# Shaping a minibinder for a Hyphomicrobium inorganic diphosphatase

The target, inorganic diphosphatase from Hyphomicrobium (possibly one domain of it): MFDYSKLSPFDEKGRVQMVVESPRGSSIKFKYDDKRCMFTVSRSLAMGLTYPFDWGFIPGTNGDDGDAVDAVCIHDGICFPGVLLPCRCLALLEVDQQSSGGRVSNPRVILVPAWDGGQLLGVDVDLSDRAKAEIEQFFLSATLFTDKDARIVGWHDHVSAANFIHSKRT

The starting minibinder, 86 residues long: DAERRAINAYLDRVMRQVERLERALERARAAGGSGVEIDIRNARKIKIAIRKLRELVERGELTDLSRAKSILSELSRRGILRGIAQ

Modelled complex:
Amino acid sequence: MFDYSKLSPFDEKGRVQMVVESPRGSSIKFKYDDKRCMFTVSRSLAMGLTYPFDWGFIPGTNGDDGDAVDAVCIHDGICFPGVLLPCRCLALLEVDQQSSGGRVSNPRVILVPAWDGGQLLGVDVDLSDRAKAEIEQFFLSATLFTDKDARIVGWHDHVSAANFIHSKRT
Amino acid sequence: DAERRAINAYLDRVMRQVERLERALERARAAGGSGVEIDIRNARKIKIAIRKLRELVERGELTDLSRAKSILSELSRRGILRGIAQ
Repeated sequence: MFDYSKLSPFDEKGRVQMVVESPRGSSIKFKYDDKRCMFTVSRSLAMGLTYPFDWGFIPGTNGDDGDAVDAVCIHDGICFPGVLLPCRCLALLEVDQQSSGGRVSNPRVILVPAWDGGQLLGVDVDLSDRAKAEIEQFFLSATLFTDKDARIVGWHDHVSAANFIHSKRT
Repeated sequence: DAERRAINAYLDRVMRQVERLERALERARAAGGSGVEIDIRNARKIKIAIRKLRELVERGELTDLSRAKSILSELSRRGILRGIAQ
């Protein structure tokens, strides 16, 4: 079992650490259960929908919803739940959703690989229109018909992403 | 009446969600994404289903918000093509 509760959002080299929950290509949303220190099935995605990139969280953070900060790592490889990825910031995707007290911000940190050889996986050094579109359409598809009424607010640069991680550091 | 207003408000909200999704899919296609044509057609079929449900509300044939939610949720999960494409 893996206990991520004491991990820092940054490693000793200053790279962002991301724990994979739902790997690229998964038709299932996986979720880390910190009480049991294991990954569990949260739900199946709608028929035909799969994660376009590795999706997970940044340990050592606490967002406004009480969960760790969500992150996406853009690369062409295939990972597994629980793998720790050293990354660097590429962008911040700002989204909002309906909550009991009105609309609340719920951003995603967009990352790229920073491990040895990671650039060989077809990493997009600049955030391309295609990568943005894939992330946006996945997010809107995955939240379709939910009471959250999720919306994409905008894209912000890598400095905004880093500042966001620091602001949510526990 | 309150239930009819609730169903219409729900249908308006989900129409906006589908329209946002349709625009995102069209941007993905324009950016060179392959395989999104089926998803665009499915989004358009969902819009048709929403319009049909709105008609049923106006005729008094759909009076239960939870039933409206169930119909659209099932179409999203199990087979928009089977439930709508017919």

The site on the target takes in a helical stretch from D129 to T143, the loop that follows from L144 to A150, the strand residue R151, and a separate loop bearing A46 and M47. The binder has three helices and presents mostly helices 1 and 3 to this surface.

Every structure and effect described here is a computed prediction, and no binding has been measured. Each mutant is made from the working design, meaning the best one so far, and is compared with it.

## Around the target's F145 and M47

Would R82K be a predicted gain or loss for binding to the target? Neither one. R82, in a binder loop after helix 3, only grazes the target's M47, and the lysine settles against the target's G48. Elsewhere, the binder's K69 loses its salt bridge to the target's D147, and its R77 loses a backbone hydrogen bond to M47. These shifts have little net effect, and the working design stays as it is.

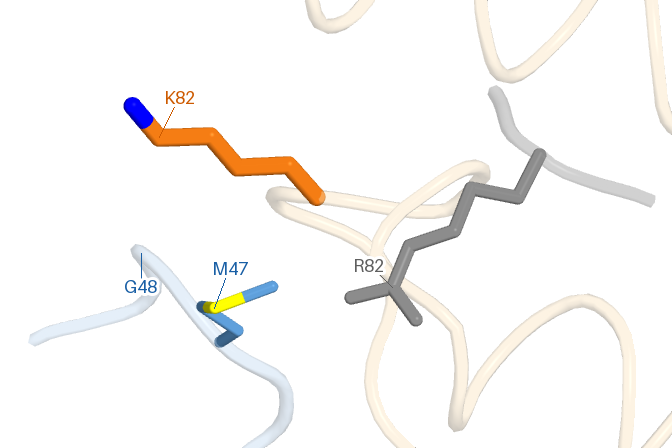
R82K beside the target's M47 and G48, with the old binder laid onto the new pose, the old side chain gray, the new one orange and target residues blue. Dashes in these pictures mark polar contacts in a single prediction; the text goes by what most predictions agree on, which may be fewer bonds.

Does V18D reduce the binder's predicted affinity for the target? Yes, it reduces it. V18, on helix 1, rests against the ring of the target's F145, whereas the aspartate merely brushes the target's L144. The binder gains a salt bridge from R16 to the target's D149 and a hydrogen bond from R20 to the target's A150 backbone, but R77 loses its bond to M47. The new polar contacts apparently cannot make up for putting a charge where a hydrocarbon side chain covers an aromatic ring, so valine stays.

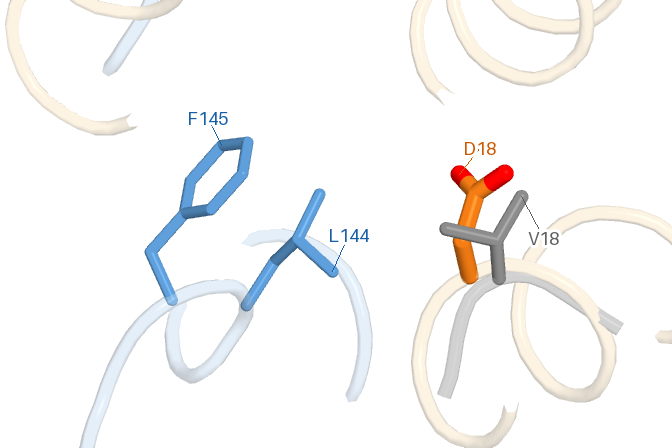
V18D with the target's L144 and F145.

Is the R78Y/G79P mutant expected to keep, gain or lose binding? It is likely to lose a great deal, and the model cannot place it reliably on the target. R78, at the end of helix 3, has only slight contact with the target's M47, and the binder's G79 has no consistent contact, so lost interactions explain little. Proline may forbid a backbone turn that glycine allows, but the tyrosine could equally be responsible. Both substitutions are dropped.

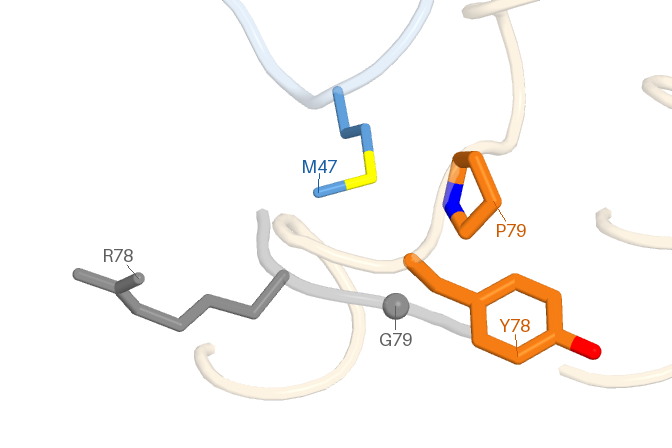
R78Y/G79P near the target's M47, with the mutant laid onto the earlier design's pose.

Is L25A/R77L/R78Y expected to increase affinity? No; a large decrease is expected, with no dependable bound structure. L25, on helix 1, lies against the target's Q137, and alanine would leave much of that space empty. On helix 3, R77 bonds to the target's M47 through its backbone, which leucine could in principle also do. R78Y appears in this mutant and the previous one, making it a suspect, but it is never tested alone. The working design is unchanged.

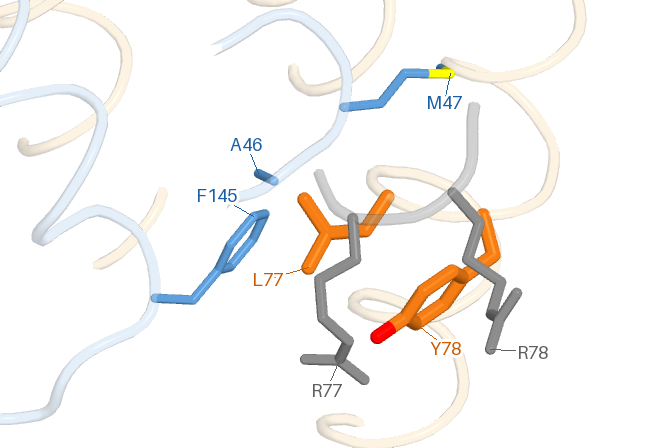
R77L and R78Y with the target's A46, M47 and F145.

## Along the target's helix

Would L21S/A24M/R27V be a gain or a loss for predicted binding? A large loss, leaving the binder's position uncertain. All three residues sit on helix 1. L21 nestles among the target's Q137, L140 and S141, A24 meets Q137, and R27 forms a salt bridge with the target's E136. The mutant gives up a hydrophobic anchor, adds bulk at a close approach and removes a charge pair. Any of these might matter, and none is carried forward.

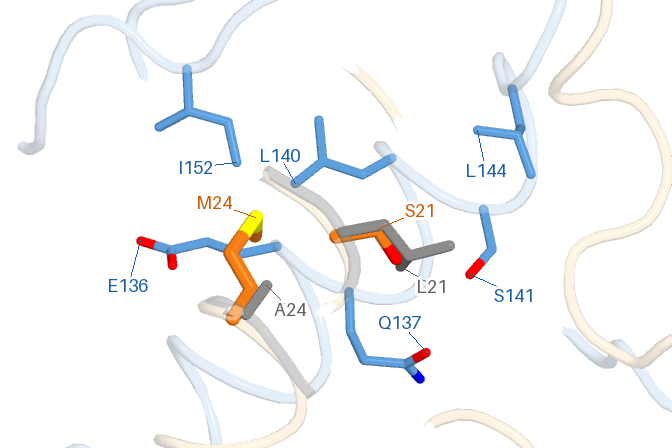
L21S and A24M, laid onto the earlier design's pose, with target residues including Q137, L140 and S141.

Does G33A reduce the modelled affinity? No, it raises it. G33, in the loop after helix 1, makes no lasting contact, while the alanine lightly touches the target's R130 and E134. The binder's A28 also comes to rest on the target's A133. Since alanine has less backbone freedom than glycine, it may steady the loop and help seat the end of the helix. G33A joins the working design.

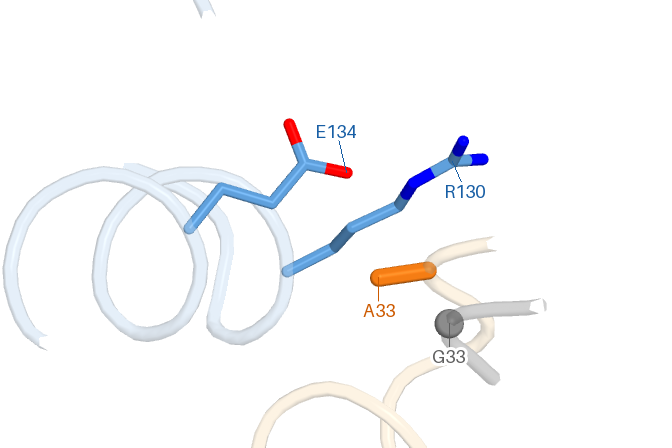
G33A with the target's R130 and E134.

Should we expect L25V/S34Q/L72I to keep, gain or lose binding? It is likely to lose heavily, and no convincing complex emerges. The binder's L25 meets the target's Q137, its loop residue S34 skims the target's R130, and its L72, on helix 3, leans on the target's F145. Valine and isoleucine are hydrophobic too, but they branch closer to the backbone than leucine, which changes their shape and suits a helix less well. That may be the trouble, although S34Q cannot be excluded. The mutant is set aside.

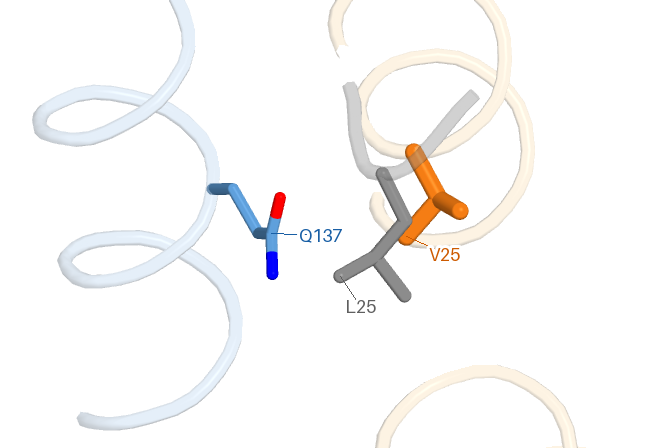
L25V with the target's Q137.

Is A31G/D39E expected to increase affinity? No; a steep decrease is expected, and the binding arrangement becomes unclear. A31, at the end of helix 1, sits against the target's D129 and R130, while D39, on helix 2, has no regular contact. Glycine removes the contacting methyl group and tends to loosen helices. It is the more obvious suspect, but the pair does not isolate it, and neither substitution is kept.

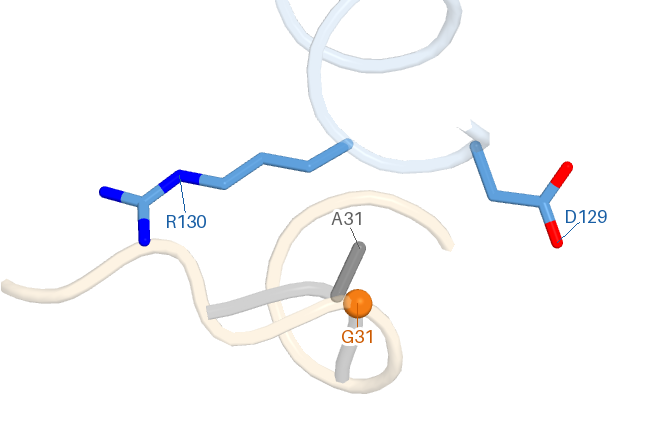
A31G with the target's D129 and R130.

Would A28Q be a predicted gain or loss? A large loss, and from this substitution alone the model can no longer settle on a placement. A28, on helix 1, lies against the target's A133. Glutamine would bring a polar amide to that small nonpolar side chain, plausibly shedding water without finding hydrogen bond partners in return. The working design retains alanine.

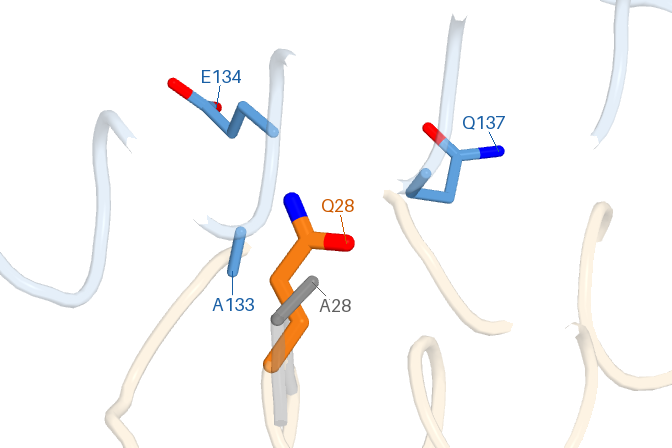
A28Q with the target's A133, E134 and Q137.

Does R27V reduce the predicted affinity? Yes, it reduces it. The binder's arginine reaches from helix 1 to pair with the target's E136, whereas the short, uncharged valine manages only a glancing contact with the target's A133. The missing salt bridge is the likely cause, so R27 stays. The loss is smaller than that of L21S/A24M/R27V, which suggests that the other substitutions contributed there.

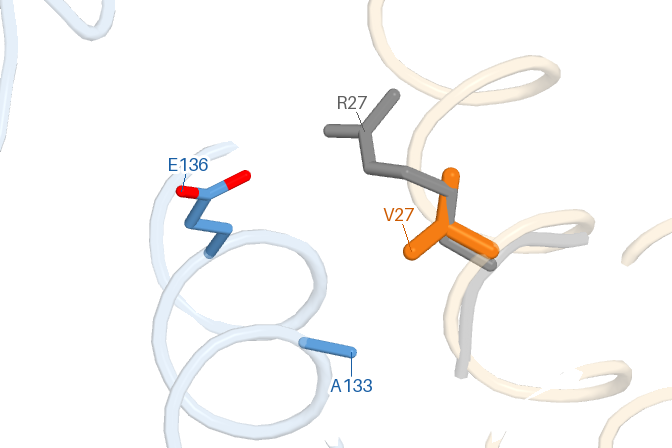
R27V with the target's A133 and E136.

## Side chains facing F145 and Q137

Is the S76A mutant expected to keep, gain or lose binding? It is likely to keep it. Serine and alanine at this helix 3 position both sit against the target's F145, so the hydroxyl seems dispensable. The binder's Q17 loses a hydrogen bond to the target's D149 with no clear overall cost. With no advantage predicted, the working design keeps serine.

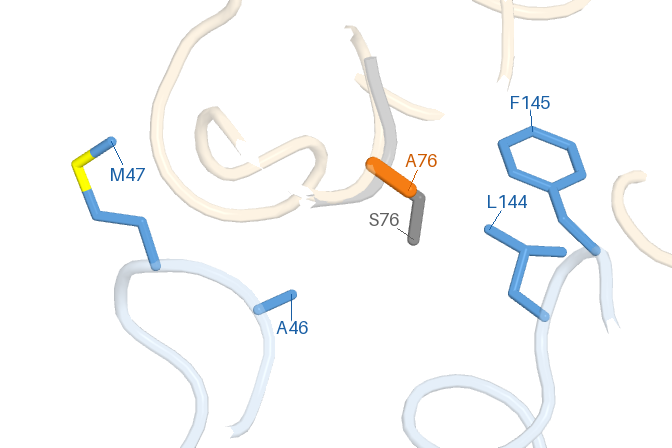
S76A with the target's A46, M47, L144 and F145.

Is A28L/S73D expected to increase affinity? Yes, an increase is expected. Where the binder's A28 reaches only the target's A133, leucine also spreads across E134 and Q137. On helix 3, serine and aspartate at position 73 both make only marginal contact with the target's F145. The contacts point toward leucine as the source of the gain, though the two substitutions are not separated. Set beside A28Q, this suggests that position 28 has room for a larger side chain if it is nonpolar. Both substitutions enter the working design.

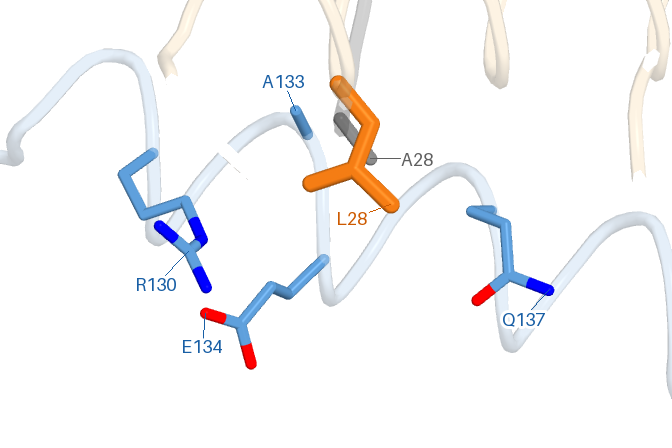
A28L with the target's R130, A133, E134 and Q137.

Would I84L be a gain or a loss for modelled binding? Neither one. I84, in the binder's terminal loop, has no persistent contact, while leucine reaches the target's Q137. Helix 1 already covers that residue, so another contact from a loop may add little. Isoleucine stays.

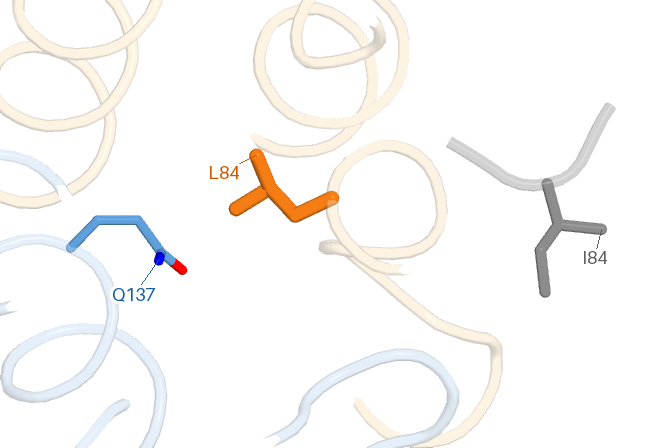
I84L with the target's Q137, the old binder laid onto the new pose.

## The target's acidic loop and its surroundings

Does R20W/S76I/R82W reduce the predicted affinity? Yes, sharply, and the model finds no trustworthy fit. R20, on helix 1, forms a salt bridge with the target's D149 while lying against the like-charged R151. The binder's S76 adjoins the target's F145, and its R82 now rests on the target's M47 and G48. The mutant removes the salt bridge and adds bulk at all three places. Crowding is plausible, but the blame cannot be divided, and all three are discarded.

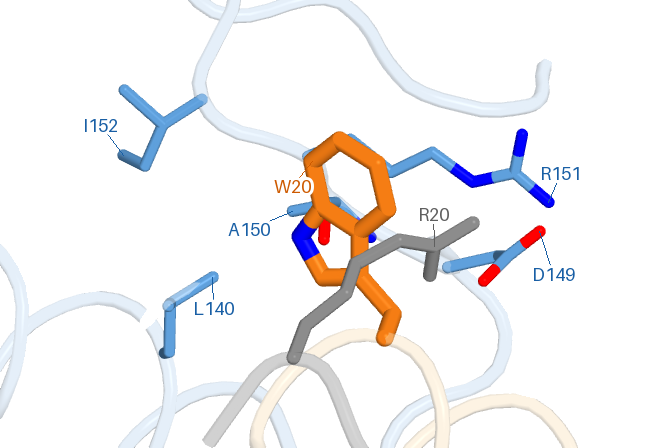
R20W with target residues including L140, D149 and R151.

Is R13N/L72V expected to keep, gain or lose binding? It is likely to lose much of it, with the bound position left in doubt. R13, on helix 1, pairs with the target's D147 and lies along D149, and asparagine lacks both its charge and its reach. On helix 3, valine would probably cover the target's F145 less fully than L72 does. Either could explain the loss, so the working design is unchanged.

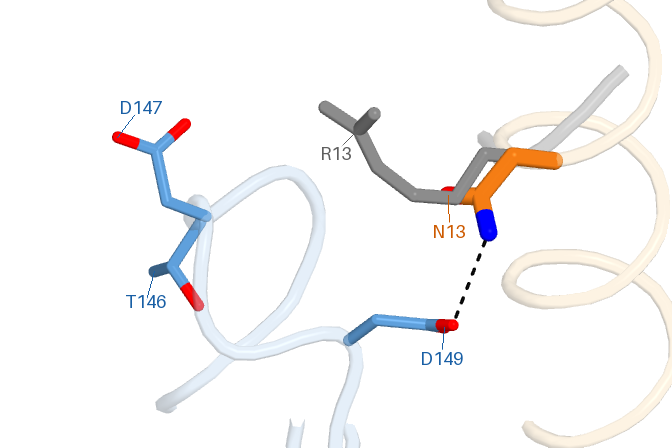
R13N with the target's T146, D147 and D149.

Is R20G/A31L/A33D expected to increase affinity? No; a large decrease is expected. Glycine at binder position 20 gives up the salt bridge to the target's D149 and only grazes L140, and the binder's Q17 loses its hydrogen bond to the target's T146 backbone. At the far end of helix 1, L31 adds the target's D129 to the R130 contact that alanine makes, and D33 turns a faint touch on R130 into a salt bridge. Losing the arginine and placing glycine within a helix may outweigh these additions, though no substitution is isolated. None is kept.

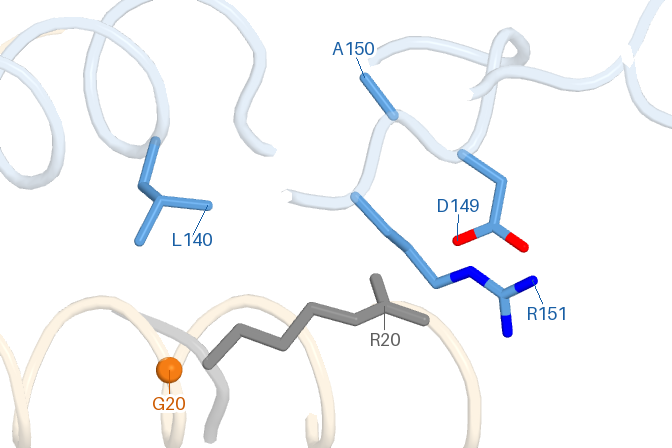
R20G with the target's L140, D149, A150 and R151.

Would V14S/E19D/R82K be a predicted gain or loss? A gain. On helix 1, serine at position 14 stays against the target's F145 as valine does, and position 19 has no stable contact as either acid. The binder's K82 gives up the contacts that arginine makes with the target's M47 and G48. These changes do not explain the improvement, and R82K alone made no clear difference in the starting design. All three are carried forward.

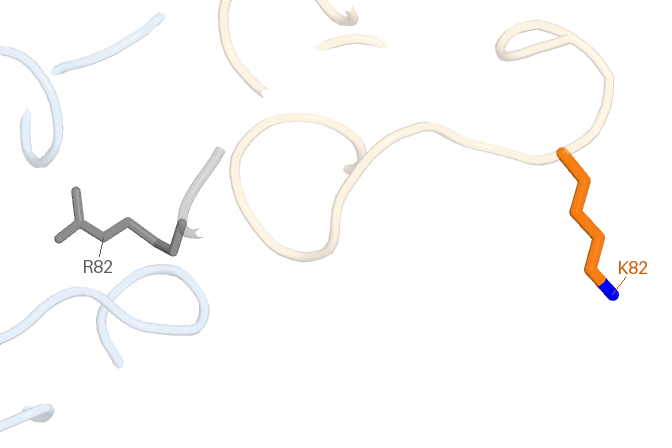
R82K with the old binder laid onto the new pose and no target residue close enough to be drawn.

## The interface as a whole

The best design carries V14S/E19D/A28L/G33A/S73D/R82K. It is predicted to bind far better than the starting design, and its interface is modelled with confidence.

Its sequence: DAERRAINAYLDRSMRQVDRLERALERLRAAGASGVEIDIRNARKIKIAIRKLRELVERGELTDLSRAKSILDELSRRGILKGIAQ

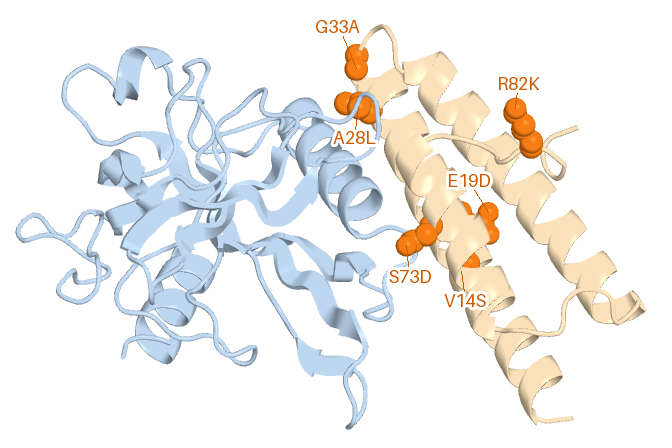
The whole final complex, with the target pale blue, the binder pale orange and the side chains that differ from the start as orange spheres.

The predictions favor a mostly nonpolar pocket around the target's F145, formed by the binder's S14, V18, I46, I50, L72 and S76. Position 18 prefers valine to a charge, while serine is tolerated at 14 and either serine or alanine at 76.

Along the target's helix, they favor leucines at binder positions 21, 25 and 28, which together cover the face from the target's A133 to L144. Alanine at 33 is preferred to glycine, and alanine at 31 remains against the target's R130.

Around these patches, the favored design meets the target's acids with long, positive side chains: the binder's R27 pairs with E136, R13 and K69 with D147, and R20 with D149. Only R27 is tested alone. The binder's Q17 and the backbone of R77 add hydrogen bonds to the target's loops.

The clearest things to avoid, according to the predictions, are aspartate at binder position 18, glutamine at 28 and valine at 27. With less certainty, because the substitutions come in groups, they also disfavor shortening or reshaping the leucines at 21, 25 and 72, removing the arginines at 13 and 20, putting glycine into helix 1, and placing bulky residues or proline around the end of helix 3.